# Nanobody substitutions against a CysB-like protein

The target is the transcriptional regulator CysB-like protein from Pseudomonadota.

Target sequence: MKLQQLKYALEVYRHNLNVSEAAEALFTSQPGISKQIKLLEEEIGIQIFIRSGKRVVSVSQPGKVVLDIAERILRDVQNIKISAASLPDRTAVR

Starting nanobody, numbered sequentially along the chain: QVQLVESGGGSVQAGGSLRLSCAASGYTSSTYAFGWFRQAPGKEREGVAALDRIVDRAYYADSVKGRFTVSLDNAKNTVYLQMNSLKPEDTALYYCAATNPPEGGYRSASTYDYWGQGTQVTVSA

Backbone model:
């Protein structure tokens, strides 16, 4: 599971499930973002997004939980970096 | 409080190179992403490149991909935009931007909380 995959799923959600708009906002392609989201879904064993053909049409019930957790994960990664920056130098990762 | 100061702009002939610098003061590991934007006269400001420090990736607009490179020197608290194979269409005022919140897409100006004053790049034919 990659932090990039969580970011991509969150941006699709934030762009009202419009994968093309999310891809454009992220400087990437629609096939690239769709591949990464599919890999994430396969790894965690759930569909985050419900699709009709190639279109994303809704968020699954477990997908809502995953998206909420994903937002906290990205925030906690940032918090780890803040906490490491406040540590004494001999304990800081350089 | 992050403050950003751009430098390295100037005039260059088509095919030339420039390296823009963005010195960050108040820079912390909490800064989520840096972005480079440009605005030509009479046009809307557009996202050019971004560096996401959380997912550790660089991103580029299609118009500059393969020609521009964004990088960060943590020791100097400086973000760079290396611009190669410059074209007259690259003429614009270039802005450095930064954000702490982990939300939003890198291309959108509204994603970024902090902005520099801009540095002019002029590419002559």
């Amino acid at each position: 599971m990659k932090l990039q995959q969580l970011k991509y799923a969150l941006e699709v959600y934030r762009h009202n499930l419009n994968v093309s708009e999310a891809a454009e906002a992220l400087f990437t392609s629609q096939p690239g973002i769709s591949k990464q989201i599919k890999l994430l879904e396969e790894e965690i064993g759930i569909q985050i997004f419900i699709r009709s053909g190639k279109r994303v049409v809704s968020v699954s019930q477990p997908g809502k939980v995953v998206l909420d957790i994903a937002e906290r994960i990205l925030r906690d990664v940032q918090n780890i970096k803040i906490s490491a920056a406040s540590l004494p130098d001999r304990t800081a990762v350089r | 409080q992050v403050q950003l100061v751009e430098s390295g702009g100037g005039s260059v002939q088509a095919g030339g190179s420039l390296r823009l610098s963005c010195a960050a003061s108040g820079y912390t590991s909490s800064t989520y992403a840096f972005g480079w934007f440009r605005q030509a006269p009479g046009k809307e400001r557009e996202g050019v490149a971004a560096l996401d420090r959380i997912v550790d990736r660089a991103y580029y607009a299609d118009s500059v991909k393969g020609r521009f490179t964004v990088s960060l020197d943590n020791a100097k608290n400086t973000v760079y935009l290396q611009m190669n194979s410059l074209k007259p269409e690259d003429t614009a005022l270039y802005y450095c931007a930064a954000t702490n919140p982990p939300e939003g897409g890198y291309r959108s100006a509204s994603t970024y909380d902090y902005w520099g004053q801009g540095t002019q790049v002029t590419v002559s034919a």

All structures and effects on binding described here are computed, not measured.

## Variant 1: Y32P, A50S, G105A

Q: What do Y32P, A50S and G105A do to the starting design?

A: The modelled interface deteriorates sharply, leaving no reliable pose. Originally, binder Ala50 rests against target Phe27, while binder Tyr32 and Gly105 only graze the surface. Lost nonpolar contact or altered loop shape could be responsible.

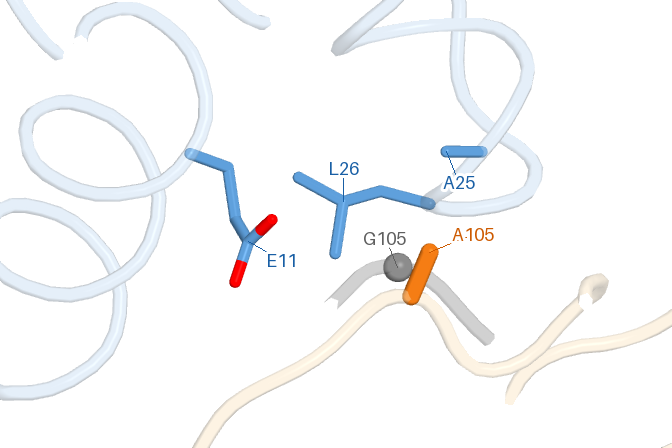
G105A beside target Glu11, Ala25 and Leu26, with the old side chain gray, the new orange and target residues blue. Each close-up shows one of several predicted models, with close polar atoms joined by dashes; the text follows the consensus of the predictions, so the two can differ.

## Variant 2: Y59L

Q: How does Y59L fare in CDR2?

A: It is predicted to be very harmful. Binder Tyr59 lies against target Phe27, and the leucine version cannot be placed confidently. This suggests that hydrophobicity alone cannot replace tyrosine's ring or hydroxyl.

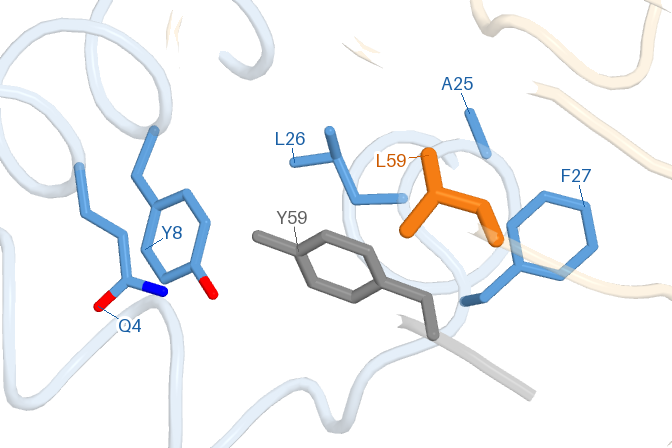
Y59L with target Gln4, Tyr8 and Phe27.

## Variant 3: I54A, R57T, N100R

Q: What follows from combining I54A, R57T and N100R?

A: This is a poorer predicted binder, with an uncertain pose. Binder Ile54 normally covers target Val77 and Gln78, and binder Arg57 meets target Gln4. Shortening both may cost packing, though N100R's effect cannot be separated.

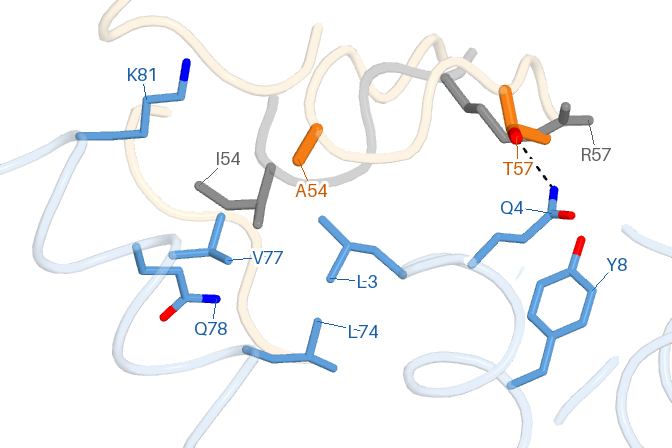
I54A and R57T near target Gln4, Val77 and Gln78.

## Variant 4: R57Q, E103Q, R107H

Q: How do R57Q, E103Q and R107H compare with the start?

A: The variant is far inferior by the score and has no dependable pose. E103Q removes a negative charge near target Glu71, but R107H replaces an arginine that hydrogen-bonds to the target's Glu24 backbone and contacts its Ala25 and Phe27. That loss may outweigh any relief from repulsion.

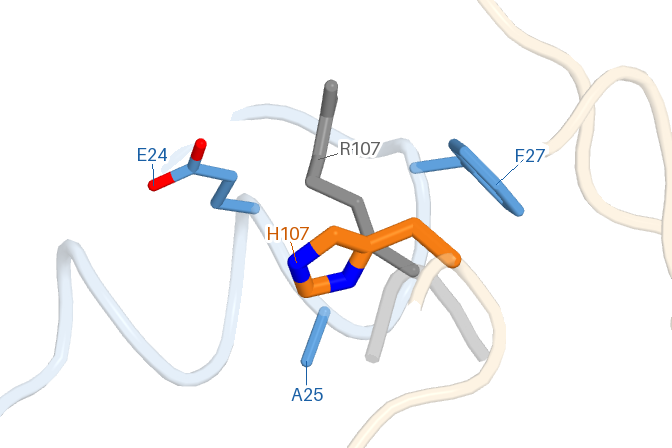
R107H beside target Glu24, Ala25 and Phe27.

## Variant 5: T99I, N100R, P102E

Q: What happens with T99I, N100R and P102E in CDR3?

A: The nanobody is predicted to bind much more tightly and becomes the working design. Where binder Pro102 offers a backbone hydrogen bond to target Lys7, Glu102 forms salt bridges with target Lys7 and Arg14 and touches Leu74. These attractions plausibly outweigh the target's nearby acidic Glu11 and Glu71.

Binder position 100 goes from grazing target Gln78 to bonding with it through the backbone, while position 99 still lacks steady contact. Binder Tyr32 and Gly105 now engage target Gln78 and Glu11, respectively, and binder Arg53 loses its bond to target Lys81. No single substitution can be credited.

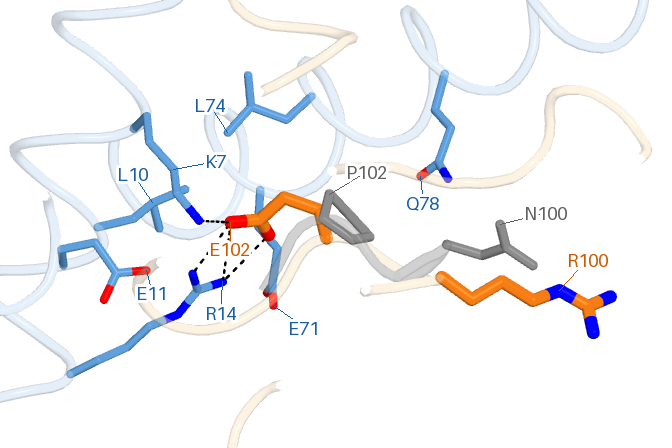
P102E and N100R among target Lys7, Arg14, Leu74 and Gln78.

## Variant 6: Y32F, R57T, I99V

Q: How does the working design respond to Y32F, R57T and I99V?

A: It becomes a much poorer predicted binder. Binder Phe32 loses the tyrosine's contact with target Gln78, and binder Ser30 lets go of target Gln78 and Ile82. New hydrogen bonds from binder Thr57 and Tyr59 to target Gln4 apparently do not compensate.

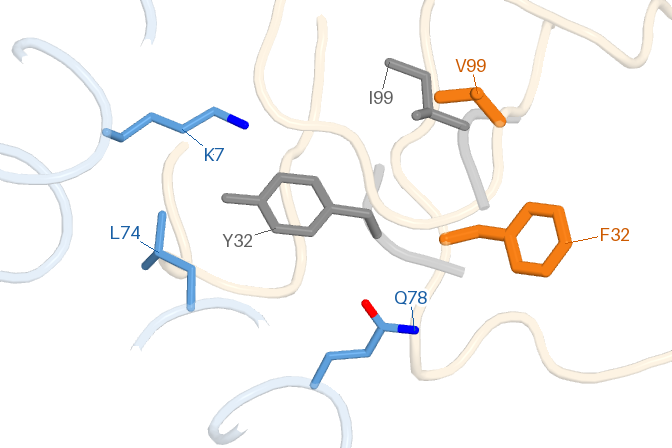
Y32F and I99V with target Lys7, Leu74 and Gln78.

## Variant 7: Y32V, Y59F, G105K

Q: What is the effect of Y32V, Y59F and G105K?

A: Predicted binding is far weaker, and no clear pose emerges. The binder gives up the ring facing target Gln78 and the hydroxyl of its own Tyr59. Lysine may also crowd the spot where binder Gly105's backbone bonds to target Glu11.

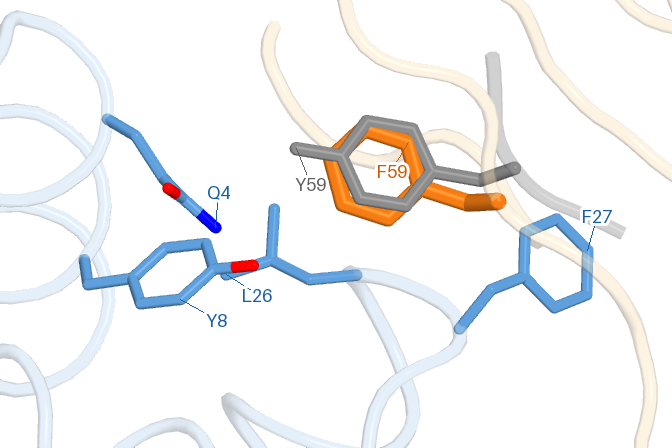
Y59F near target Tyr8 and Phe27.

## Variant 8: S29Y, Y32F, Y106S

Q: Where do S29Y, Y32F and Y106S lead?

A: They are predicted to be strongly harmful together, leaving placement uncertain. Binder Tyr106 nestles against target Lys7, Leu26 and Phe27, a space serine probably cannot fill. The CDR1 substitutions may contribute too.

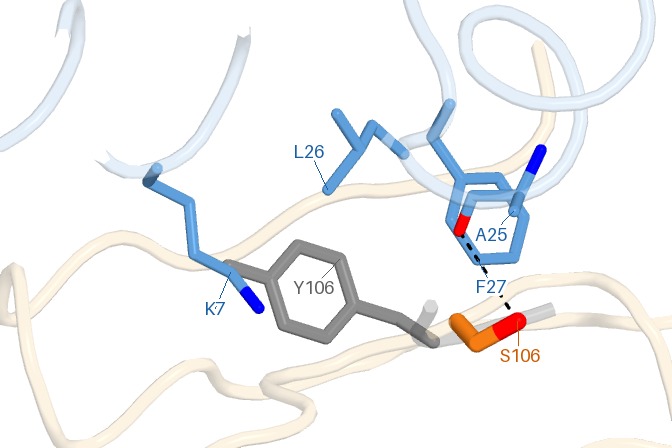
Y106S with target Lys7, Leu26 and Phe27.

## Variant 9: S30L, I54L, R100T

Q: What comes of S30L, I54L and R100T?

A: The modelled interface deteriorates greatly. At target Gln78, binder position 30 loses its backbone bond and binder Tyr32 its packing, although Thr100 keeps the arginine's backbone bond. Binder Leu54 trades target Lys81 for Leu74. Hydrogen bonds also appear elsewhere, so the contacts explain the drop only partly.

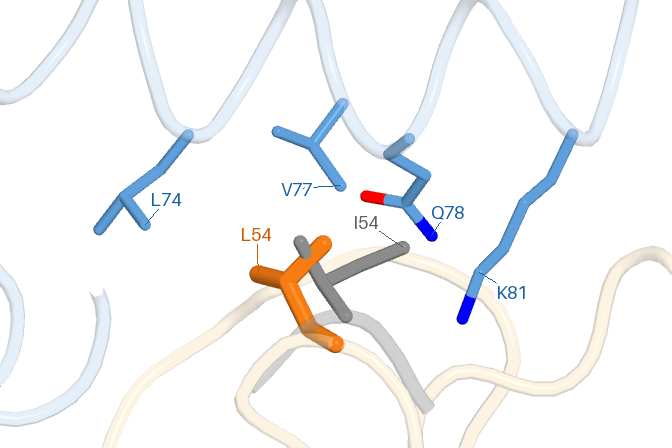
I54L against target Leu74, Val77, Gln78 and Lys81.

## Variant 10: S30Y, I54G, R57N

Q: How do S30Y, I54G and R57N perform?

A: They give a far poorer predicted binder without a trustworthy pose. Glycine removes the binder side chain covering target Val77, Gln78 and Lys81, and tyrosine may be too bulky where binder Ser30 meets target Ile82.

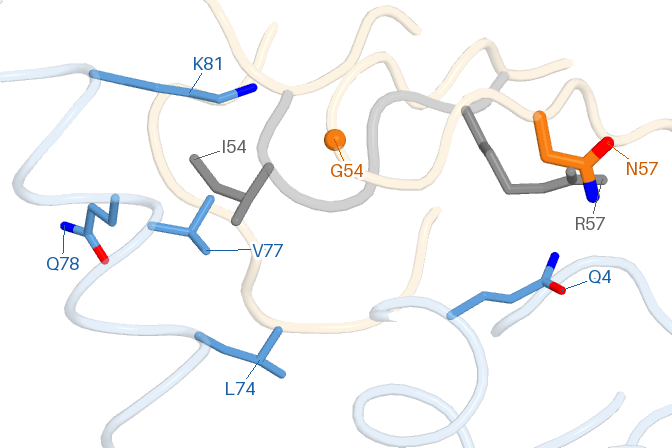
I54G and R57N near target Gln4, Val77 and Lys81.

## Variant 11: T31D, R100K, R107G

Q: What do T31D, R100K and R107G change?

A: The variant is expected to bind much more weakly, and its pose is unresolved. Glycine cannot reproduce binder Arg107's side-chain contacts along target Glu24, Ala25 and Phe27. This echoes variant 4, though neither isolates position 107.

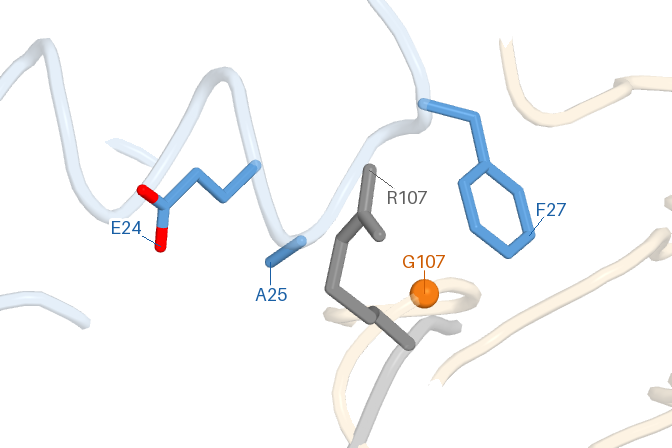
R107G beside target Glu24, Ala25 and Phe27.

## Variant 12: V55I

Q: Does the extra carbon of V55I matter?

A: It is predicted to be helpful and joins the working design. Binder Ile55 keeps valine's contacts with target Leu3 and Gln4 but loses Lys7. Binder Tyr59 gains a hydrogen bond to target Tyr8, while binder Arg53 nears the like-charged target Lys81. The benefit may come indirectly from CDR2 shifting.

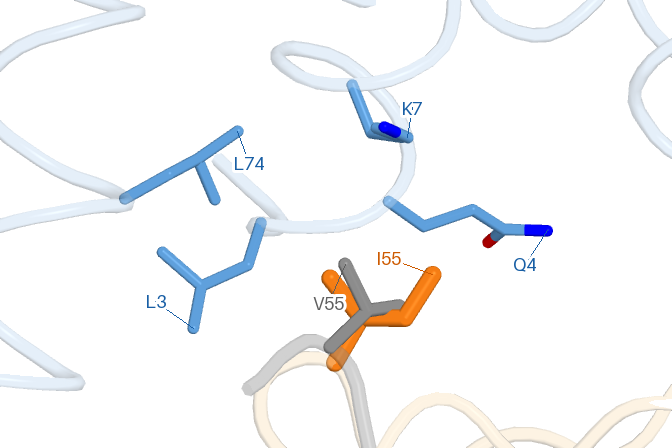
V55I with target Leu3, Gln4 and Lys7.

## Variant 13: Y59Q, R100F, E102M

Q: What results from Y59Q, R100F and E102M?

A: By the score, this variant is greatly inferior. Binder Met102 touches target Leu74 and Arg75 but, being uncharged, loses the salt bridges. Binder Phe100 only brushes target Gln78, and binder Gln59 still bonds to target Tyr8 without packing against it. A new salt bridge from binder Asp56 to target Lys81 seems insufficient to offset these losses.

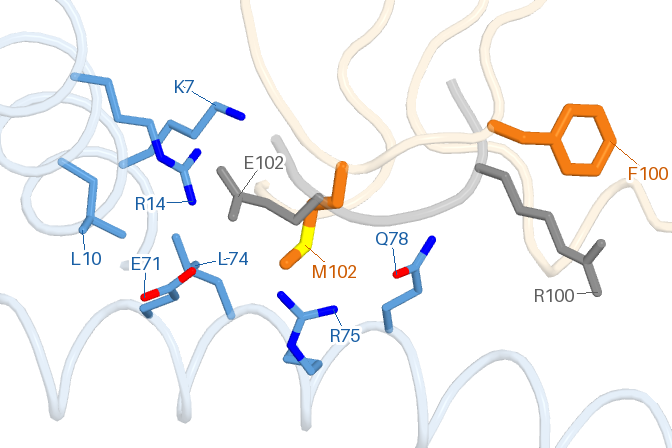
E102M and R100F among target Lys7, Arg14, Leu74, Arg75 and Gln78.

## Variant 14: T31V, I55V, T111N

Q: How do T31V, I55V and T111N affect the working design?

A: The modelled interface improves, and all three are carried forward. Restored binder Val55 regains target Lys7, while binder Glu102 loses a backbone bond to target Gln78. Binder position 31 still only skims that glutamine, and position 111 makes no steady contact. Since isoleucine was favored in variant 12, these contacts leave the gain unexplained.

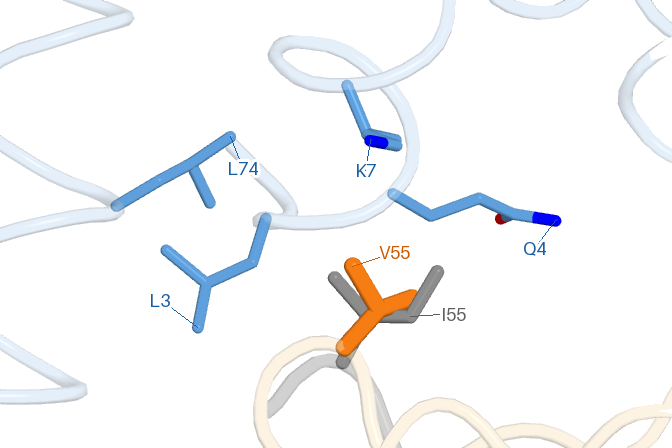
I55V with target Leu3, Gln4 and Lys7.

## Variant 15: V31A, P101R, Y106S

Q: What happens with V31A, P101R and Y106S?

A: Predicted binding weakens severely, with no convincing pose. Binder Val31 and Pro101 hardly reach target Gln78, though proline may brace CDR3. As in variant 8, removing the ring beside target Lys7, Leu26 and Phe27 is a plausible cause.

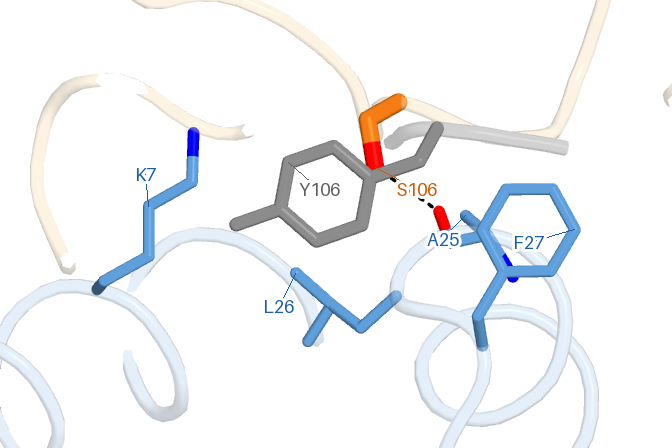
Y106S near target Lys7, Ala25, Leu26 and Phe27.

## Variant 16: Y27M, V31S, Y59T

Q: How do Y27M, V31S and Y59T fare?

A: The combination is predicted to be very harmful, and its pose is unreliable. It replaces binder Tyr27, which leans on target Ile82, and binder Tyr59, which spans target Tyr8 and Phe27. Threonine is probably too short for that role.

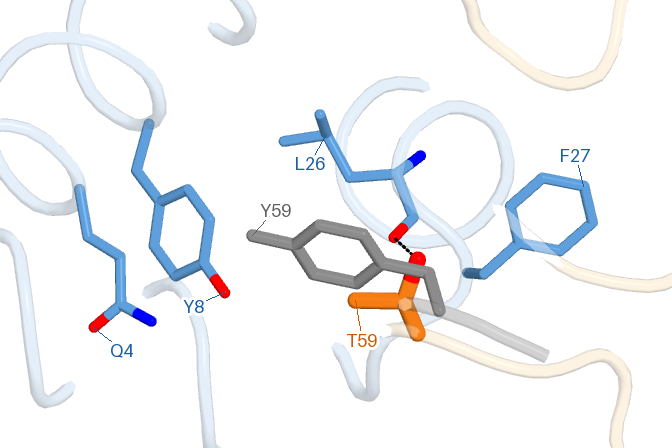
Y59T beside target Tyr8 and Phe27.

## What the predictions favor

The best design is variant 14, a far better predicted binder than the start, with a confidently modelled interface. It carries T31V, T99I, N100R, P102E and T111N.

Final sequence: QVQLVESGGGSVQAGGSLRLSCAASGYTSSVYAFGWFRQAPGKEREGVAALDRIVDRAYYADSVKGRFTVSLDNAKNTVYLQMNSLKPEDTALYYCAAIRPEEGGYRSASNYDYWGQGTQVTVSA

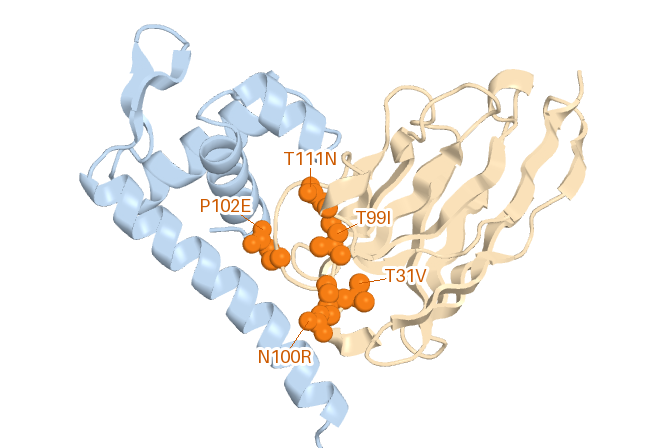
The final complex, with the target pale blue, the binder pale orange and side chains that differ from the start as orange spheres.

In CDR3, the predictions favor acidic Glu102 facing target Lys7 and Arg14, alongside binder Ile99 and Arg100. Small binder Gly104 and Gly105 offer backbone bonds to target Lys7 and Glu11, while the binder's aromatic Tyr106 and long Arg107 cover the target stretch from Glu24 to Phe27.

In CDR2, they favor Tyr59 against target Tyr8 and Phe27, and branched hydrophobic side chains at binder positions 54 (isoleucine) and 55 (valine or isoleucine). In CDR1, small Ser30 and aromatic Tyr27 and Tyr32 hold the target patch around Gln78 and Ile82.

The clearest change to avoid is Y59L, which is tested alone. The predictions also disfavor shrinking binder positions 54, 57, 106 or 107, replacing Tyr32, enlarging Ser30 or Gly105, and neutralizing Glu102, although these cautions rest on combined substitutions.